The target is an ORF6N domain-containing protein from Mucilaginibacter, possibly a single domain of it: MPSPQTLINLLTGKVFKIRGQVVVFDFDAAALYEVNIAVLHKAVTKHSQRFPNDFMFWLTPEEWQEIAEQISPGLSKTKLLPPLAFTNGGLFMLSSVLKGPRAAQVSVLIIESLFSYKKIIDTNR

The starting binder is a nanobody (VHH), numbered sequentially rather than by an antibody scheme: QVQLVETGGGLVQPGGSLRLSCTASGFTVSKYLMNWVRQAPGKGLEWLSGIQWGDGVTYYADSVKGRFTISRDNAKNTLYLQMNSLQPDDTAVYFCAKSGDGGYYGDSPLDNIDYWGQGTQVTVSS

Computed backbone of the complex, before any changes:
């Protein structure tokens, strides 16, 4: 059954590994939460104590140059670089600092993903 | 109420060094993307360098990479630009500039600047 609302479907092609951590970039996190990127950044800076370095970090120019080559960087993104990256904890924490029903939806999607992973682990023990 | 005041400009010989300072009031510099921008006589604005809010990742235009260093002192709410190996084509008015909320660049590093300092003159001549 297709589900256009699953976290996996919403994040297809938007997950990267940087510094040994799985991350989603700020522009894709903003799209997921259906807010403009300025709103997302303002919420993060206003609640900065909820975002330790394990939850988010800025990419260095060197890191972004490498990743941008993987994305197909020739056209549209050279002037918006480097992005802020969110780990799984940071992506979930955004639901606590953003307002409205979409933040609630995304928090549910993240929690459901965790429960599906738990079920897979339990059945394979 | 937001103010940015640049100091440290002056006359210097080619190959010399200067350190510019920008004291901010009305906001906390570490919570915004902060920038240095220059304007040479008869030319447009040239973005030089930025330092991000939070962990302070730094960015440089190719024209100044390796010669200029941006930094900040959060206790003094002050932004710095260390300029080394200065040449005559570095002659310009140098501005400290604050990016708006969110602290990111759009299509250009200049796109989201909401406050400018008055500028300080740097002249490099032999």
């Amino acid at each position: 059954m297709p589900s256009p609302q699953t976290l996996i479907n919403l994040l297809t092609g938007k997950v990267f590994k940087i510094r040994g951590q799985v991350v989603v970039f700020d522009f894709d996190a903003a799209a997921l939460y259906e807010v403009n990127i300025a709103v997302l950044h303002k919420a993060v800076t206003k609640h900065s104590q909820r975002f330790p370095n394990d939850f988010m970090f800025w990419l260095t120019p060197e890191e972004w140059q490498e990743i941008a080559e993987q994305i197909s960087p020739g056209l549209s993104k050279t002037k918006l670089l480097p992005p802020l990256a969110f780990t799984n904890g940071g992506l979930f924490m955004l639901s606590s600092v953003l307002k409205g029903p979409r933040a609630a939806q995304v928090s549910v999607l993240i929690i459901e993903s965790l429960f599906s992973y738990k079920k897979i682990i339990d059945t394979n023990r | 109420q937001v103010q940015l005041v640049e100091t440290g400009g002056g006359l210097v010989q080619p190959g010399g060094s200067l350190r510019l300072s920008c004291t901010a009031s009305g906001f906390t510099v570490s919570k915004y993307l902060m920038n240095w921008v220059r304007q040479a006589p008869g030319k447009g604005l040239e973005w030089l360098s930025g330092i991000q809010w939070g962990d302070g990742v730094t960015y440089y235009a190719d024209s100044v990479k390796g010669r200029f260093t941006i930094s900040r002192d959060n206790a003094k709410n002050t932004l710095y630009l260390q300029m080394n190996s200065l040449q005559p084509d570095d002659t310009a008015v140098y501005f400290c500039a604050k990016s708006g909320d969110g602290g990111y660049y759009g299509d250009s590093p200049l796109d989201n600047i909401d406050y400018w300092g008055q500028g300080t003159q740097v002249t490099v001549s032999s």

The site on the target comprises a helical face (I37 to T45), strand residues W58 and L84, nearby P61, and a loop carrying L80, L81 and P82. The binder's CDR2 gathers around target W58, while its CDR3 meets the helix and the loop. All structures and outcomes below are computational predictions from a structural model, plausible but not verified by experiment.

Each candidate is made from the running best, initially the starting binder, and compared with it. Substitutions are always in the binder.

## Candidate 1: Y105->L

In CDR3, Y105->L replaces a tyrosine that only grazes target L80 and L81. The modelled interface deteriorates. Leucine lies against target I37, and the contacts do not explain the decline.

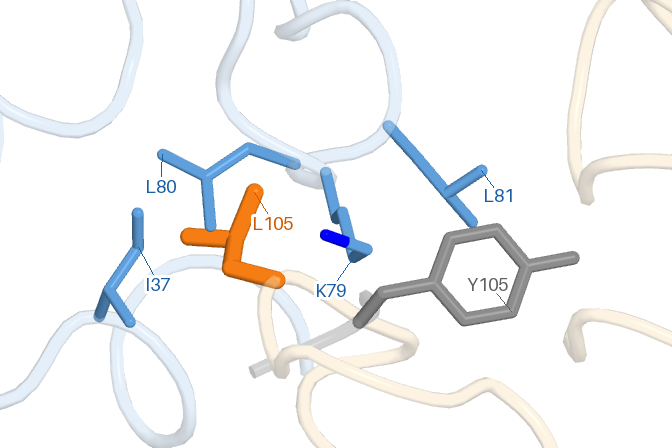
Y105->L, with the old side chain gray, the new one orange, and target I37, K79, L80 and L81 blue. The close-ups each come from a single predicted structure, whose polar contacts are dashed; only those that persist from model to model count as bonds in the text.

## Candidate 2: D101->I

D101->I removes a CDR3 salt bridge to target K42. Predicted binding is about the same, and the substitution is not kept. Isoleucine still rests on K42, suggesting that the charge is dispensable.

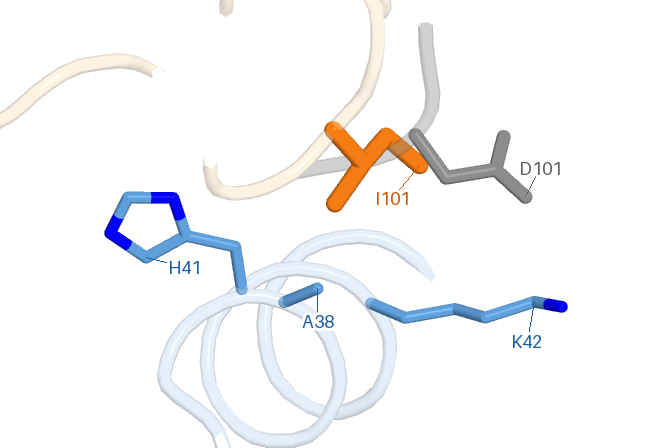
D101->I beside target A38, H41 and K42.

## Candidate 3: Y104->V

Y104->V shortens a CDR3 residue touching target I37, H41 and L80. This is expected to hurt. Valine reaches only target A38, and binder W53 loses target T45, so the disturbance may extend to CDR2.

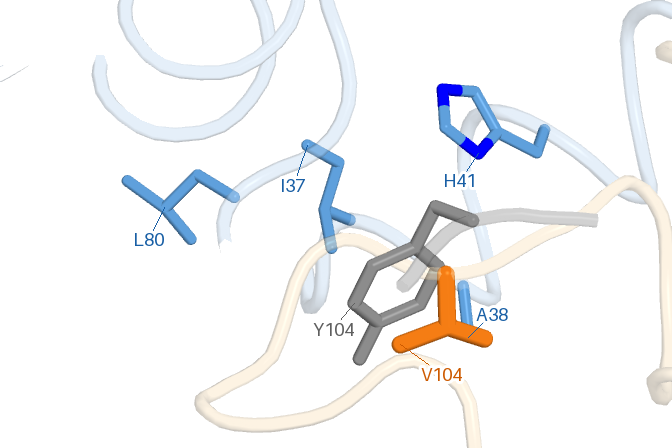
Y104->V with target I37, A38, H41 and L80.

## Candidate 4: Q52->F and G102->Y

Q52->F enlarges a neighbour of target W58, and G102->Y replaces a glycine whose backbone hydrogen-bonds to target H41. A much weaker binder is expected. The model cannot place it reliably; either ring might crowd the site.

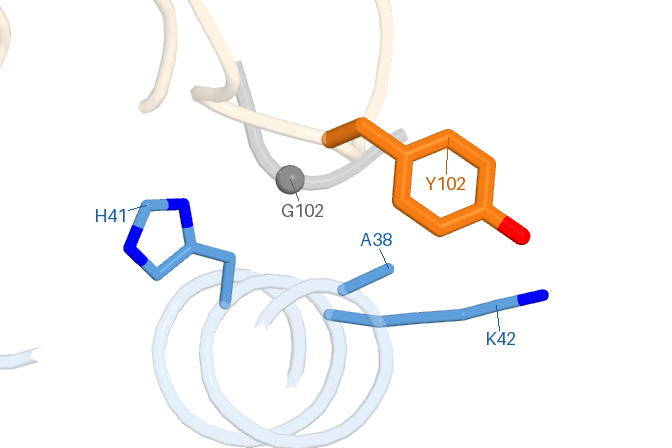
G102->Y near target A38, H41 and K42.

## Candidate 5: W53->Y

W53->Y alters a CDR2 residue lying against target V44, T45, M56, W58 and L84. The modelled interface improves, and this becomes the running best. Tyrosine retains T45, W58 and a backbone hydrogen bond to W58, and adds packing and a hydrogen bond with target H41. A ring bearing a hydroxyl probably suits this partly polar helical face.

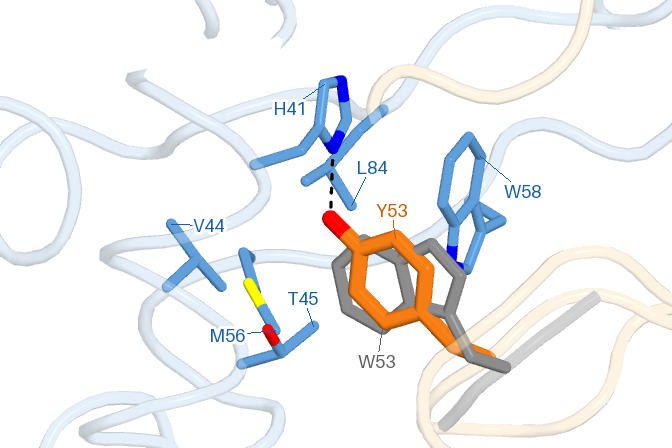
W53->Y among target H41, V44, T45, M56, W58 and L84.

## Candidate 6: Y59->K and Y105->D

Y59->K replaces a ring touching target P61, L81 and P82. Y105->D replaces one that now contacts target I37 and K79 and hydrogen-bonds to target D26. The pair is expected to hurt greatly. No dependable pose emerges, perhaps because charges sit poorly against these largely nonpolar partners.

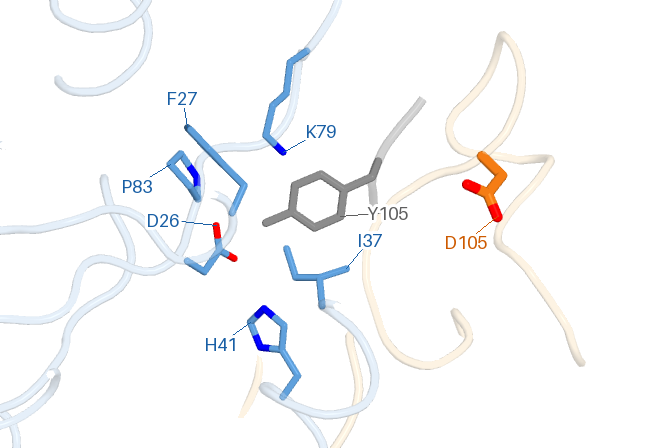
Y105->D, laid onto the earlier design's pose, near target D26, I37 and K79.

## Candidate 7: Y53->L and Y59->W

Y53->L removes the tyrosine bonded to target H41, while Y59->W enlarges the ring on target P61, L81 and P82. The modelled interface deteriorates sharply. With the binder's placement uncertain, lost bonding and excess bulk are both possible causes.

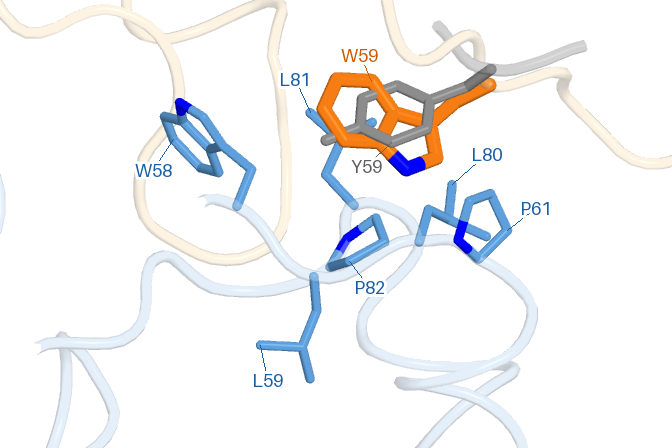
Y59->W with target W58, P61, L81 and P82.

## Candidate 8: Y104->G

Y104->G deletes a side chain now resting on target L80 and L81. The modelled interface holds roughly level, and the running best stands. Glycine skims target W58 and L81, while binder Y105 shifts to target A38 and H41. This rearrangement of CDR3 may compensate in a way that valine did not allow.

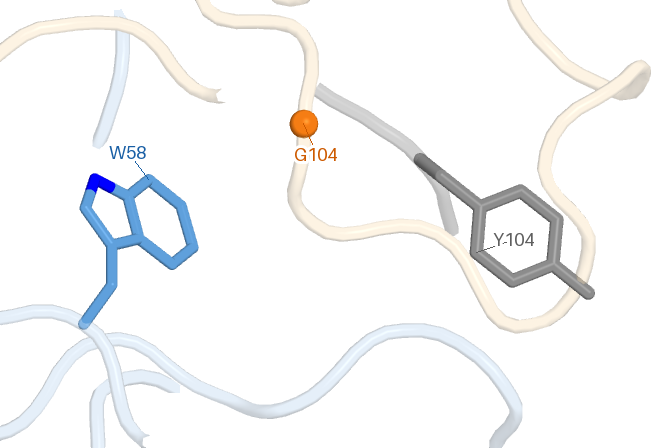
Y104->G near target W58, with the old binder laid onto the new pose.

## Candidate 9: D101->Y and P109->M

D101->Y changes a residue touching target A38 and K42, and P109->M one touching target L80. The candidate is expected to be a stronger binder, and both substitutions are carried forward. Tyrosine spans target A38, H41, K42 and T45, while methionine reaches target L80 and L81. Broader coverage of helix and loop probably helps, though the two contributions are not separated here.

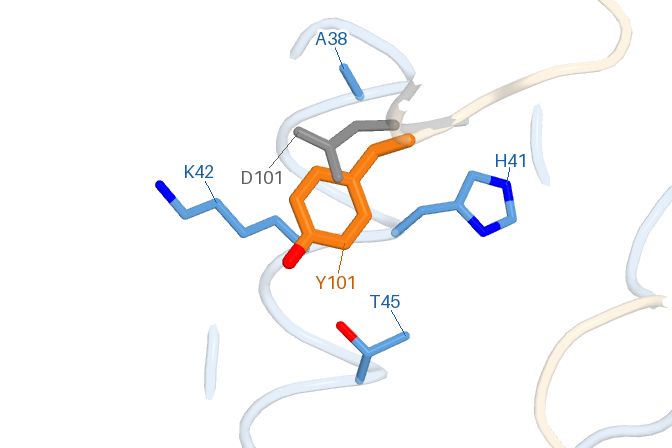
D101->Y beside target A38, H41, K42 and T45.

## Candidate 10: Y59->L and G102->L

Y59->L replaces the ring on target P61, L81 and P82, and G102->L adds a side chain where glycine brushes target H41. Together they are expected to hurt. Binder L59 keeps the prolines but loses L81, binder L102 scarcely reaches target A38, and binder Y104 loses a hydrogen bond to target D26. Either substitution could be responsible.

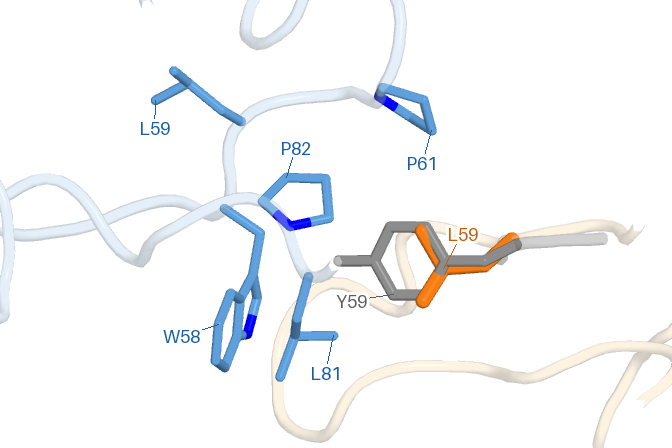
Y59->L with target P61, L81 and P82.

## Candidate 11: Q52->N and Y104->L

Q52->N shortens the side chain on target W58. Y104->L replaces a tyrosine that hydrogen-bonds to target D26 and touches target L81 and P83. The modelled interface deteriorates markedly. Asparagine still meets W58, and leucine meets W58 and L81 but not D26 or P83. Since glycine was tolerated earlier at 104, these losses may be only part of the explanation.

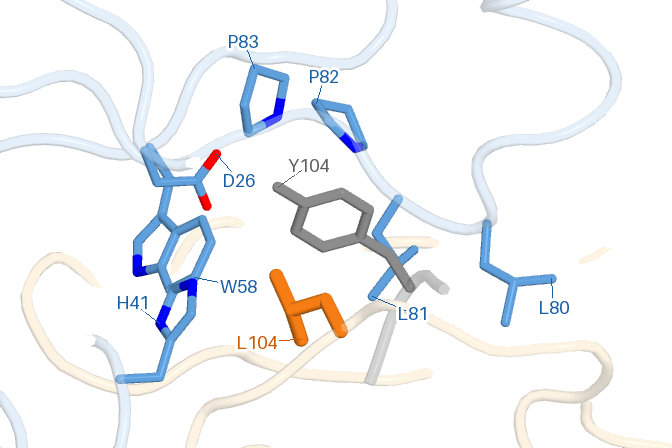
Y104->L among target D26, W58, L81 and P83.

## Candidate 12: Y59->D and Y105->L

Y59->D puts an acid where tyrosine covers target P61, L81 and P82, and Y105->L changes a contact with target I37. The expected result is a far weaker binder, with no settled pose. Burying a charge is plausibly costly, and Y105->L was already unfavorable alone.

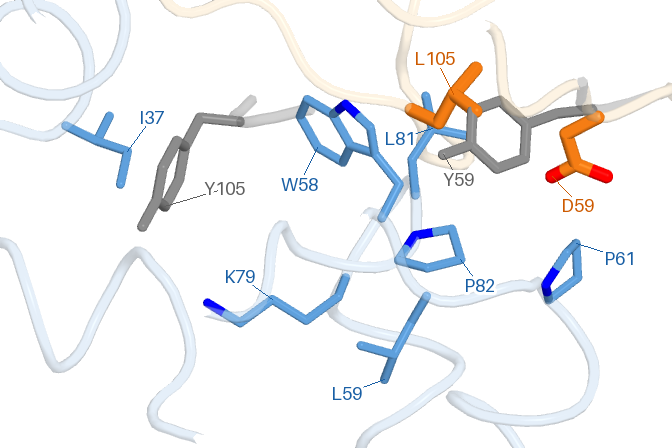
Y59->D and Y105->L, laid onto the earlier design's pose, with target I37, P61, L81 and P82.

## Candidate 13: Q52->M and G106->Y

Q52->M makes the neighbour of target W58 nonpolar, and G106->Y replaces a glycine in faint contact with target L80. The modelled interface improves, and both join the running best. Methionine stays on W58, while tyrosine lies along target K79 to P82. Backbone-to-backbone hydrogen bonds now link binder Y106 to target K79 and binder Y104 to target L81, and binder Y101 bonds to target T45. Closer pairing with the loop may explain the gain, but neither substitution is tested alone.

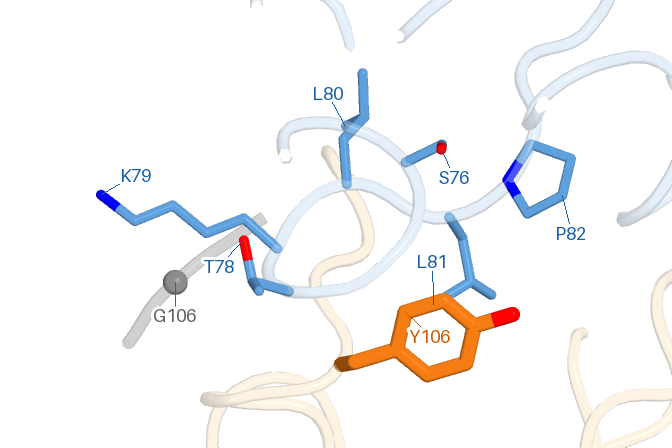
G106->Y along target K79, L80, L81 and P82, with the old binder laid onto the new pose.

## Candidate 14: Y101->Q

Y101->Q replaces the ring that spans target A38, H41, K42 and T45. It is expected to hurt severely. Glutamine keeps the hydrogen bond to T45 but packs against only H41 and K42, and both backbone bonds to target K79 and L81 disappear. The ring's breadth apparently matters more than its hydrogen bond.

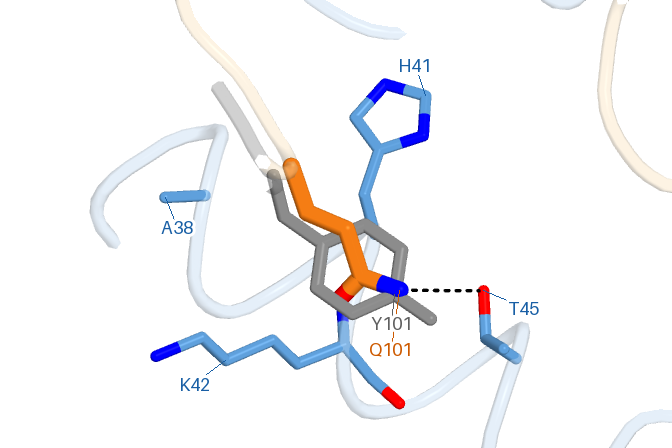
Y101->Q beside target A38, H41, K42 and T45.

## Candidate 15: Y53->L and D107->W

Y53->L removes the ring among target H41, V44, T45 and W58, and D107->W replaces an acid touching target K79. The modelled interface deteriorates steeply. No reliable placement remains, so contacts cannot show which substitution is at fault.

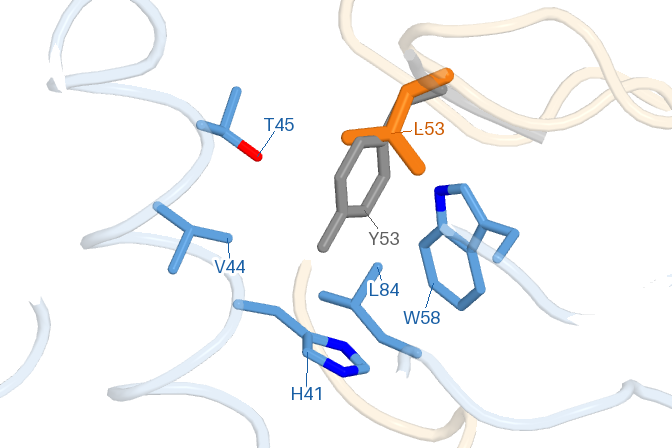
Y53->L among target H41, V44, T45, W58 and L84.

## Candidate 16: Y101->N

Y101->N puts a short amide in place of the ring covering target A38, H41, K42 and T45. This candidate is expected to be a much weaker binder. Asparagine touches only K42, and binder Y104 loses its backbone bond to target L81, again suggesting that the ring steadies CDR3.

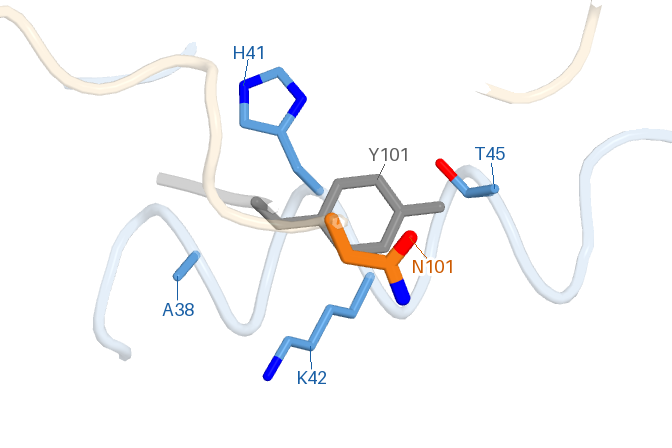
Y101->N with target A38, H41, K42 and T45.

## Candidate 17: Y53->L and Y101->H

Y53->L and Y101->H change both tyrosines that contact target H41 and T45. The combination is expected to hurt badly. The model finds no convincing pose, possibly because both smaller side chains give up coverage of the same helix.

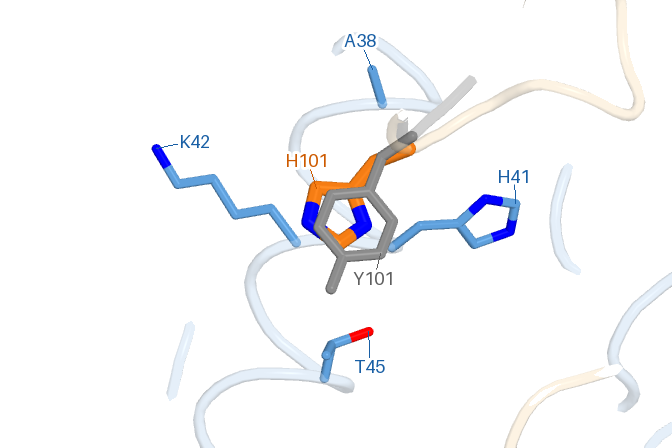
Y101->H near target A38, H41, K42 and T45.

## Candidate 18: Y53->W and Y106->G

Y53->W and Y106->G restore two starting residues, replacing the tyrosines bonded to target H41 and K79. The modelled interface deteriorates greatly. Tryptophan touches target V44, W58 and L84 but not H41, glycine makes no lasting contact, and binder Y104 loses its backbone bond to target L81. Weakening at both helix and loop is the likely cause.

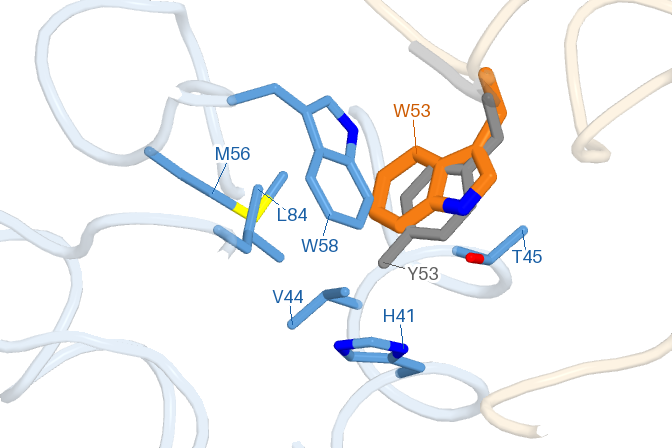
Y53->W among target H41, V44, T45, W58 and L84.

## The resulting design

The overall best is candidate 13, which carries Q52->M, W53->Y, D101->Y, G106->Y and P109->M. Its interface is modelled with confidence, and it is expected to be a far stronger binder than the start.

Its sequence is: QVQLVETGGGLVQPGGSLRLSCTASGFTVSKYLMNWVRQAPGKGLEWLSGIMYGDGVTYYADSVKGRFTISRDNAKNTLYLQMNSLQPDDTAVYFCAKSGYGGYYYDSMLDNIDYWGQGTQVTVSS

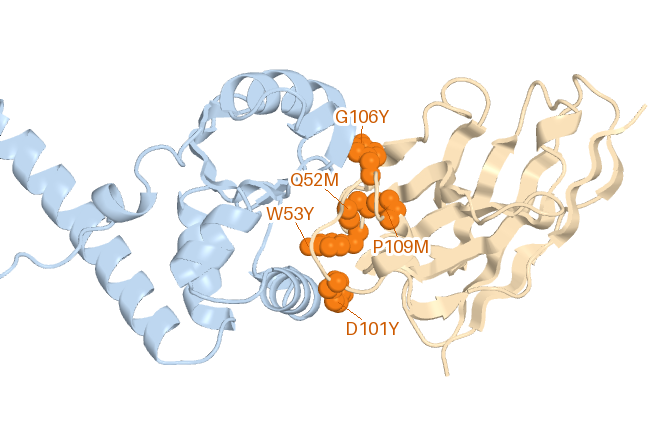
The final complex, with the target pale blue, the binder pale orange and side chains that differ from the start as orange spheres.

The predictions favor a binder that holds three neighbouring surfaces. On the target helix, they favor tyrosines at binder positions 53 and 101, whose broad rings pack while hydrogen-bonding to target H41 and T45, respectively. Single substitutions support both choices. Around target W58, the preferred design packs binder M52, D55 and V57, with hydrogen bonds from binder Y53 and D55. Along target K79 to P82, it uses binder Y59, Y105, Y106 and M109, with backbone pairing from positions 104 and 106. The benefits of M52, Y106 and M109 are seen only in pairs of substitutions.

The predictions disfavor amides at binder position 101, valine at 104 and leucine at 105. Leucine at 53, bulk at 102 and every replacement tried for Y59 also fare poorly, though always alongside another change. Overall, they favor aromatic coverage supported by hydrogen bonds, and give no support to adding charge against the target's nonpolar patches.